Biochemist: A phenylalanine sits among helical leucines at this site on the DUF4333 domain-containing protein from a Thermoleophilaceae bacterium. The binder is a nanobody, numbered sequentially along its chain.

Target: MTDHKKLRASGMAAALALALGLAACGGEKTDVSKPVEELNTSLKATGVTLDCPKEVDGGAGTDFECTFKGPGGDQKTTLTIKKQGDDLTVDGKDQKQFQTALEKSLGE

Starting nanobody: EVQLVESGGGLVQTGDSLRLSCAASGSISSNDSMAWFRQAPGKQRELVARVVLSDIELYADFAKVRFTISRDTAKQTVYLQMSSLRPEDTAVYYCAVDTRDGDYWGQGTQVTVSS

Backbone model:
């Protein structure tokens, strides 16, 4: 009368572990698609496109990775979210690294 | 609507320096790309230098050592400082601005470098 209850408990633990993994708390999320589009407008004539996530987990001061895509190949770069009142912008976190990545993506 | 006025071209000697200016009238953004192109007789128009993302300078290989592009955002003006000029730099130099609403070109300024 004591042997078959133990087997049923082990099967249910795997399903609960997956549900707990999905319940991780998220913070502020920022849609960066508009400021990235502004950068891509500036880059239009170069033939390089900056490929970034549409949404970033975090607010002002949060870093996120993008990729310059161009004739010289893909080059990773890091951008930072900036806010001034209602204005949302994104900038290269390190200006020198950002420019080097852009130049390499052009085939420099 | 954007209008571009180039100035500073002329006839110079091999080894001379020359500064070109291009002033934009109308509304442009500091993120709009500004560039210099040139076209020598019988050749295709080629990029000389470009400013993108407000302050990033990109140069063609032939221009990297001898030419410097700069921008004065308050005046909406882009400059091309040319040094150690050679007869092969003889061309019409054009200013261009790439905006969200379209691409705009100046009428060009002639640079002639005599030996």
């Amino acid at each position: 009368m004591t042997d078959h209850k133990k087997l049923r408990a082990s099967g249910m633990a795997a399903a609960l572990a997956l549900a707990l993994g999905l319940a991780a708390c998220g913070g502020e999320k920022t849609d960066v698609s508009k400021p990235v589009e502004e950068l891509n407008t500036s880059l239009k004539a170069t033939g390089v496109t900056l490929d970034c996530p549409k949404e970033v987990d975090g607010g002002a001061g949060t870093d996120f990775e993008c990729t310059f895509k161009g004739p010289g190949g893909d080059q990773k770069t890091t951008l930072t979210i900036k806010k001034q009142g209602d204005d949302l912008t994104v900038d290269g976190k390190d200006q020198k690294q950002f420019q080097t990545a852009l130049e390499k993506s052009l085939g420099e | 609507e954007v209008q571009l006025v180039e100035s500073g071209g002329g006839l110079v000697q091999t080894g001379d320096s020359l500064r070109l200016s291009c002033a934009a009238s109308g509304s442009i953004s500091s993120n709009d790309s500004m560039a210099w192109f040139r076209q020598a007789p019988g050749k295709q128009r080629e990029l000389v230098a470009r400013v993108v993302l407000s302050d990033i300078e990109l140069y063609a290989d032939f221009a990297k050592v001898r030419f410097t592009i700069s921008r004065d955002t308050a005046k909406q003006t882009v400059y091309l400082q040319m040094s150690s000029l050679r007869p092969e730099d003889t061309a019409v130099y054009y200013c261009a601005v790439d905006t969200r609403d379209g691409d705009y070109w100046g009428q060009g300024t002639q640079v002639t470098v005599s030996s």

Structural biologist: All structures and binding outcomes here are computed, with nothing measured in an assay. Each step is compared with the working design, the best up to that point.

Biochemist: Does S33L/I56H make the nanobody stickier?

Structural biologist: No, far less sticky in the prediction. Originally, CDR1's Ser33 grazes target Ser42, and CDR2's Ile56 rests against target Phe98, Gln99 and Leu102. The variant has no reliable placement. Polar histidine may suit that greasy surface poorly, but either mutation could be responsible.

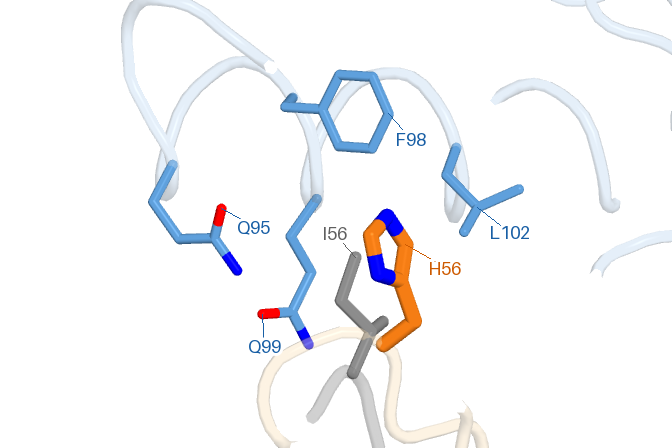
I56H, overlaid on the earlier pose near target Phe98, Gln99 and Leu102, with the old side chain gray, the new orange and target residues blue. In every panel, a dashed line is a polar contact in that particular model; the text counts only contacts that most of the models share.

Biochemist: Is L53F, in CDR2, a favourable change?

Structural biologist: Yes, predicted favourable, and it enters the working design. Like leucine, phenylalanine nestles against target Leu39, Ser42, Leu43 and Phe98, with a backbone hydrogen bond to Ser42. The larger ring probably fills this hydrophobic patch better. Binder Leu58 also gains contact with target Leu102.

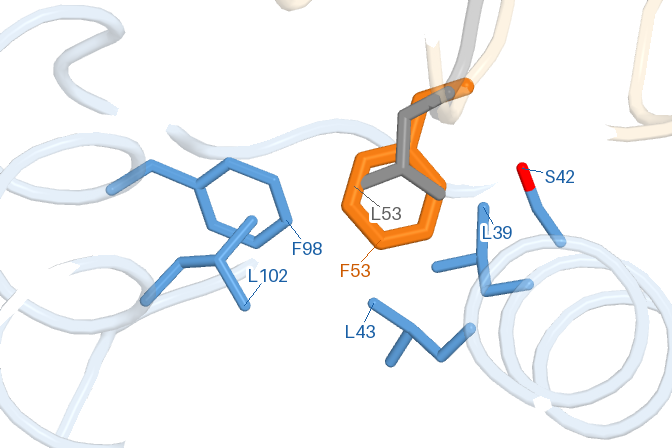
L53F beside target Leu39, Ser42, Leu43, Phe98 and Leu102.

Biochemist: With D55R, is binding tightened or loosened?

Structural biologist: Tightened, by the model's account, so it stays. This CDR2 aspartate only brushes target Gln95, whereas arginine hydrogen-bonds to it and forms a salt bridge with target Asp91. Longer reach and complementary charge plausibly explain the gain. Nearby, binder Ile56 replaces Leu58 against target Leu102, and binder Asn31 adds a backbone-to-backbone bond with target Ser42.

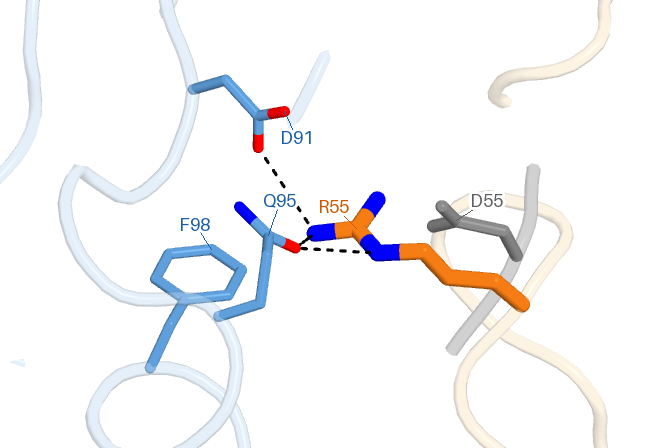
D55R with target Asp91, Gln95 and Phe98.

Biochemist: Does E57P make it stickier?

Structural biologist: No, the prediction is about equally sticky, so it is not adopted. Glutamate at this CDR2 position skims target Glu103, and proline skims both that and target Gln99. Neither seems to contribute much.

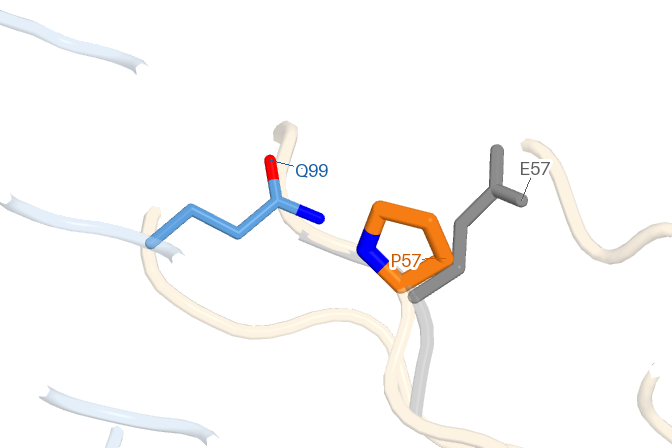
E57P near target Gln99.

Biochemist: Is D98H, in CDR3, favourable?

Structural biologist: No, predicted unfavourable. Binder Asp98 lightly touches target Thr41, Lys44 and Ala45, while histidine leans on Ala45. Losing a negative charge near the lysine may cost more than that packing returns.

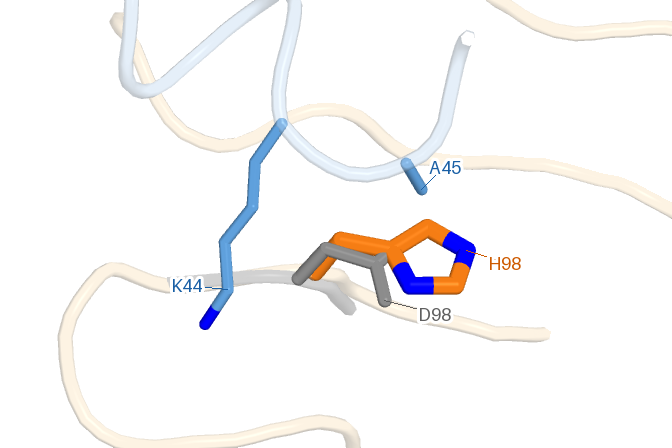
D98H beside target Lys44 and Ala45.

Biochemist: Does D32N tighten or loosen binding?

Structural biologist: It loosens it greatly in the model, leaving no dependable pose. CDR1's Asp32 has only glancing contact with target Thr41 and Ser42, which doesn't explain such a large effect from removing its charge.

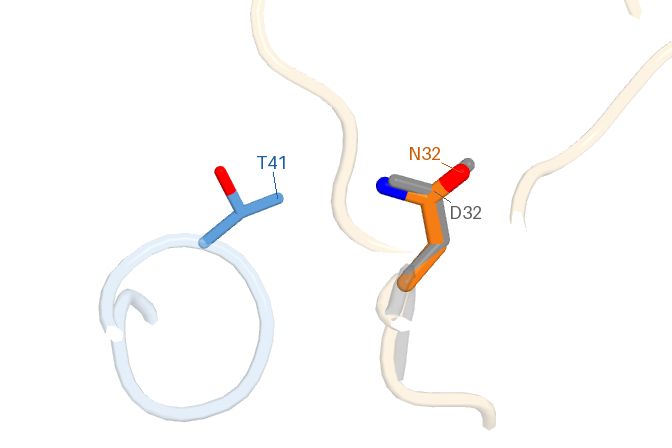
D32N, overlaid on the earlier pose, near target Thr41.

Biochemist: Is it stickier with S33Q?

Structural biologist: No, it is computed to be much less sticky, and its position becomes uncertain. Binder Ser33 now sits snugly against target Ser42. Both glutamine and the earlier leucine are larger, so I suspect room is limited.

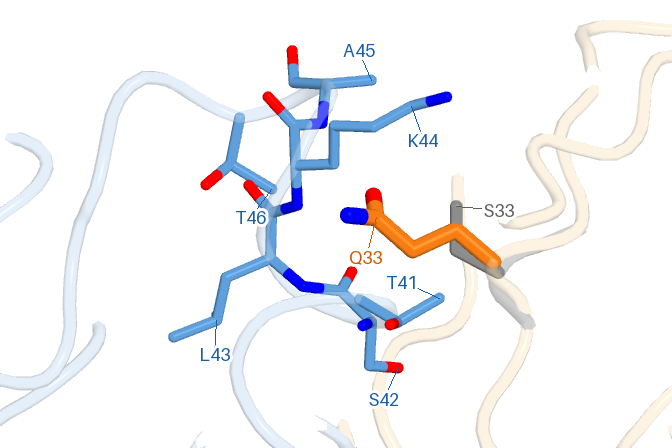
S33Q, overlaid on the earlier pose, beside target Thr41 through Thr46.

Biochemist: Would R50F be favourable?

Structural biologist: No, strongly unfavourable in the prediction, with no trustworthy pose. CDR2's Arg50 just reaches target Ala45 and Thr46. A rigid, uncharged ring might fit badly beside that loop, but such faint contacts leave the cause open.

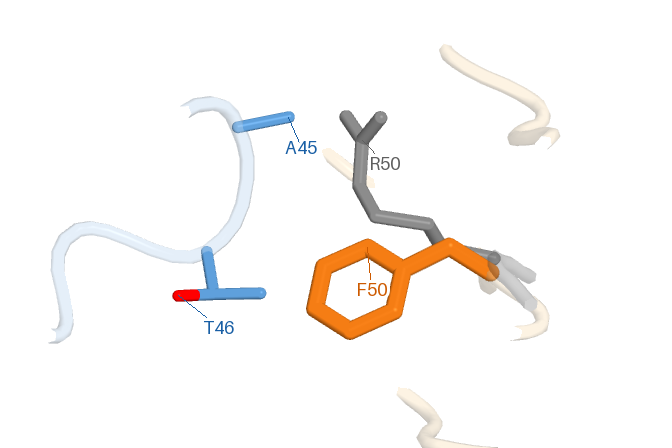
R50F near target Ala45 and Thr46.

Biochemist: With D32N/S54G, is binding tighter or looser?

Structural biologist: Looser, the model suggests. Binder Asn32 grazes target Thr41 and Ser42 as aspartate does, and CDR2 position 54 has no consistent target contact as either residue. Binder Asp98 gains a hydrogen bond to target Ala45's backbone. The drop is milder than with D32N alone, for no evident reason.

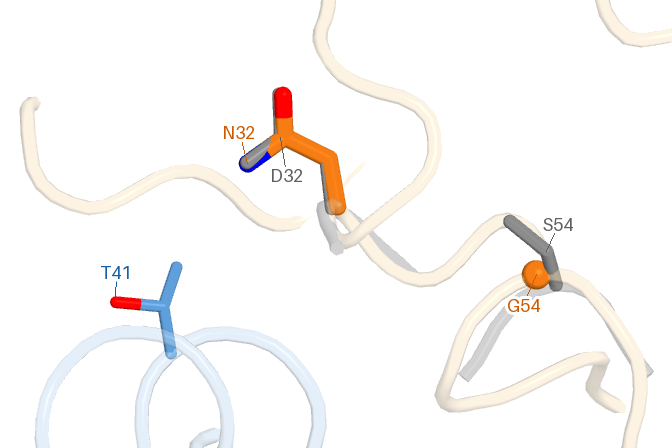
D32N/S54G, with target Thr41.

Biochemist: Does L58V/G102A make it stickier?

Structural biologist: No, far less sticky as modelled, and no convincing complex emerges. CDR2's Leu58 lies against target Leu106, and CDR3's Gly102 brushes target Lys44. Valine may fall short of Leu106, or alanine may constrain the loop, but this step cannot separate them.

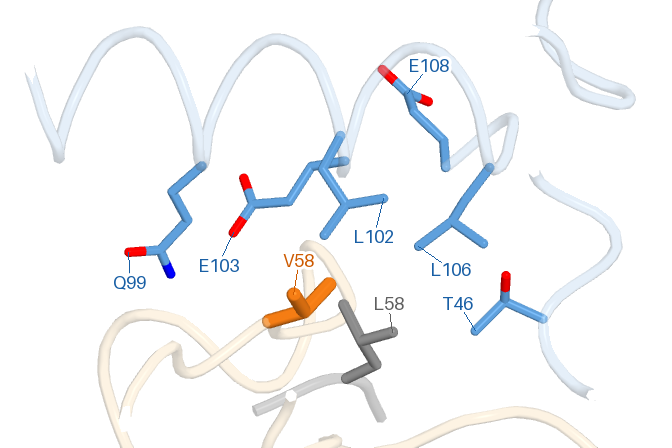
L58V amid target Thr46, Gln99, Leu102, Glu103, Leu106 and Glu108.

Biochemist: Is T99I, in CDR3, a favourable change?

Structural biologist: No, it is predicted to be very unfavourable. Isoleucine keeps threonine's backbone hydrogen bond to target Lys44, but binder Asp103 loses its salt bridge to that lysine. Replacing the hydroxyl with hydrocarbon may unsettle the loop.

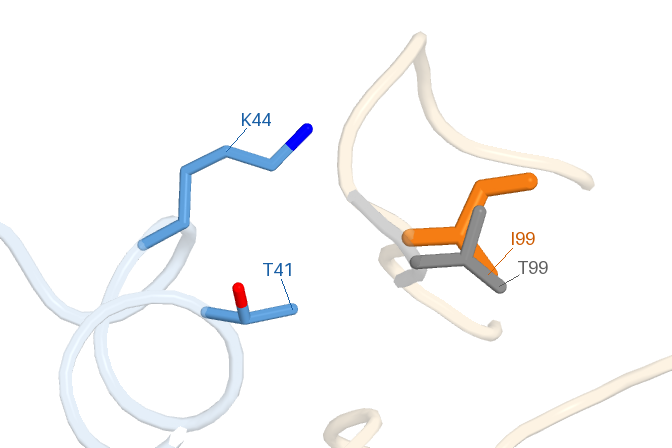
T99I beside target Thr41 and Lys44.

Biochemist: Does D32N/T99S tighten or loosen it?

Structural biologist: Predicted binding is much looser. Binder Asn32 still skims target Thr41 and Ser42, and binder Ser99 keeps the backbone bond to target Lys44. Binder Asp98 gains a salt bridge with Lys44 and a bond to target Ala45's backbone, while binder Val52 leaves target Ser42. Since D32N fares badly alone, serine's part is unclear.

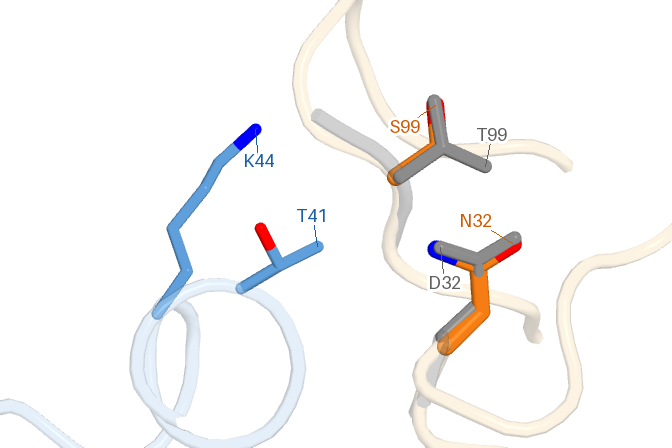
T99S/D32N with target Thr41 and Lys44.

Biochemist: Is the nanobody stickier with N31F/R55N?

Structural biologist: No, it is expected to be far less sticky. In CDR1, Phe31 retains asparagine's contact with target Glu38 and backbone bonds to target Ser42, and also reaches target Leu39. Binder Asn55 merely grazes target Gln95, losing arginine's hydrogen bond and the bridge to target Asp91. That loss is the likelier cause, though neither mutation is isolated.

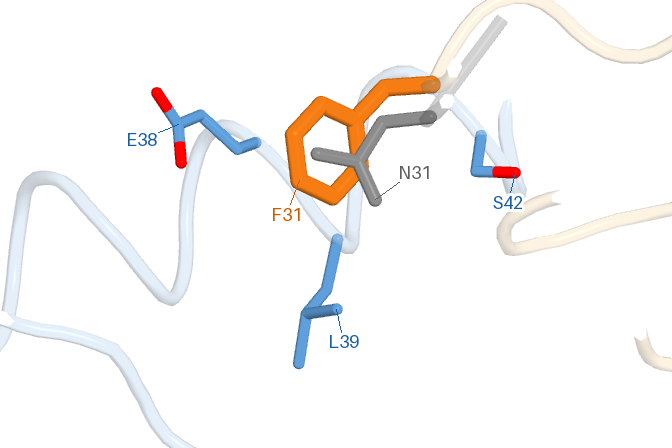
N31F beside target Glu38, Leu39 and Ser42.

Biochemist: Is T99D favourable?

Structural biologist: No, the model finds it highly unfavourable. The backbone bond to target Lys44 survives, but binder Asp98 replaces binder Asp103 as that lysine's salt-bridge partner, and binder Asn31 leaves target Glu38. With both isoleucine and aspartate faring badly, I infer that threonine's combination of shape and hydroxyl supports CDR3.

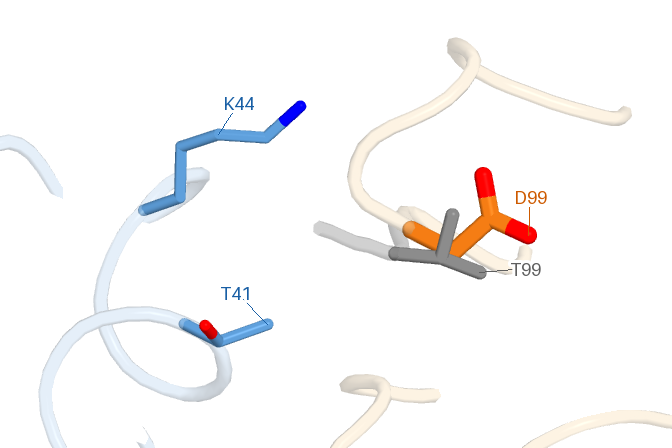
T99D beside target Thr41 and Lys44.

Biochemist: With F53L/R100K, is binding tightened or loosened?

Structural biologist: Loosened, going by the prediction. Binder Phe53 reaches target Leu102 in the working design, and leucine does not. Binder Asn31 and Val52 also lose contacts with target Ser42. In CDR3, Arg100 brushes target Glu37, Thr41 and Lys44, but lysine brushes only Lys44. This fits the earlier gain from phenylalanine, although R100K may contribute.

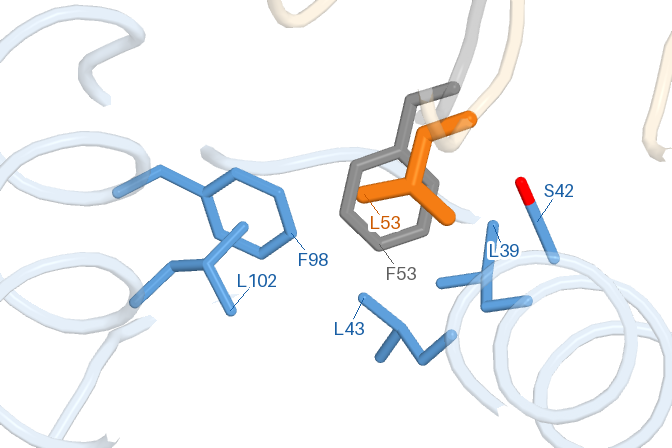
F53L with target Leu39, Ser42, Leu43, Phe98 and Leu102.

Biochemist: Does D98P make it stickier?

Structural biologist: No, much less sticky in the model. Proline presses against target Lys44, which aspartate only grazes, and binder Ser33 and Arg50 gain hydrogen bonds to the target backbone. But binder Asn31 loses target Glu38 and its backbone-to-backbone bond with target Ser42. Like histidine, proline removes the negative charge, and its rigidity may also reshape CDR3.

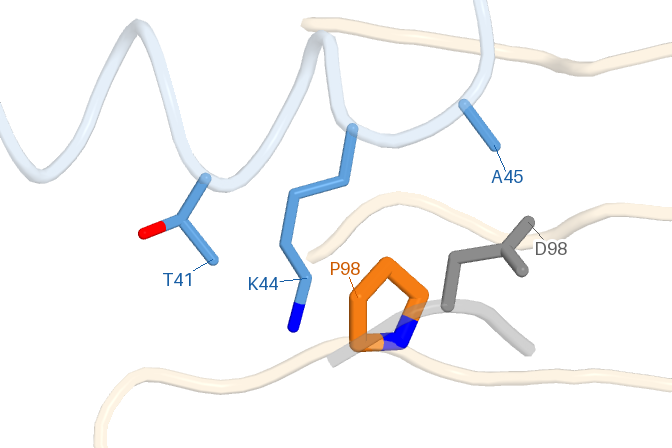
D98P beside target Thr41, Lys44 and Ala45.

Biochemist: Is E57P/G102D a favourable change?

Structural biologist: Yes, predicted favourable, and both mutations join the working design. Binder Pro57 skims target Gln99, where glutamate skims target Glu103. Binder Asp102 touches target Lys44 only lightly, as glycine does. E57P alone is neutral, which points to G102D or the combination. Attraction to the lysine is plausible, though no new salt bridge appears.

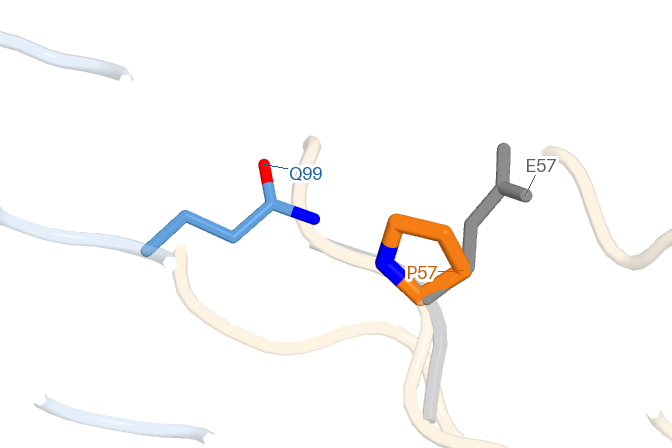
E57P near target Gln99.

Biochemist: Which design comes out best overall?

Structural biologist: The one carrying L53F/D55R/E57P/G102D. Its predicted binding is far better than the starting nanobody's, and its interface is modelled with confidence.

Final nanobody: EVQLVESGGGLVQTGDSLRLSCAASGSISSNDSMAWFRQAPGKQRELVARVVFSRIPLYADFAKVRFTISRDTAKQTVYLQMSSLRPEDTAVYYCAVDTRDDDYWGQGTQVTVSS

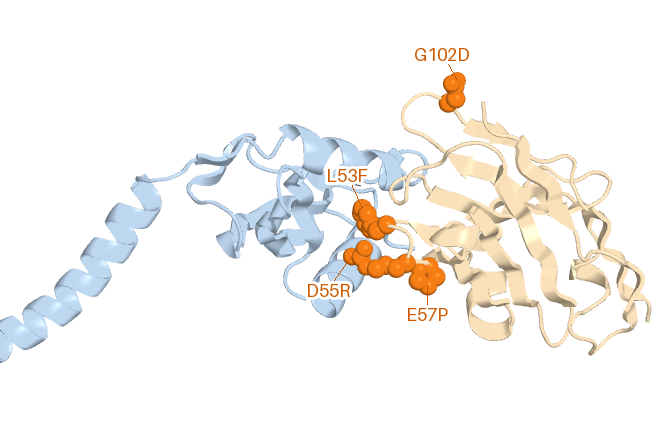
The final complex, with the target pale blue, the binder pale orange and side chains that differ from the start as orange spheres.

Biochemist: So what does this target want from a binder?

Structural biologist: The predictions favour a hydrophobic centre with complementary charges around it. At binder position 53, an aromatic ring suits target Leu39, Leu43 and Phe98, flanked by binder Ile56 against target Phe98 and Gln99, and binder Leu58 against target Leu106. Position 55 favours a long, positive side chain reaching target Asp91 and Gln95, while framework Lys64 pairs with target Glu108.

Target Ser42 takes backbone hydrogen bonds from binder residues 31 and 53, with a small serine alongside at binder position 33. Around target Lys44, the predictions favour threonine at binder position 99, aspartate at 98 and, less certainly, aspartate at 102.

They argue against enlarging binder Ser33, neutralising binder Asp32 or Asp98, making binder Arg50 aromatic, or putting isoleucine or aspartate in place of binder Thr99. Even residues that hardly meet the target can be costly to change in these models.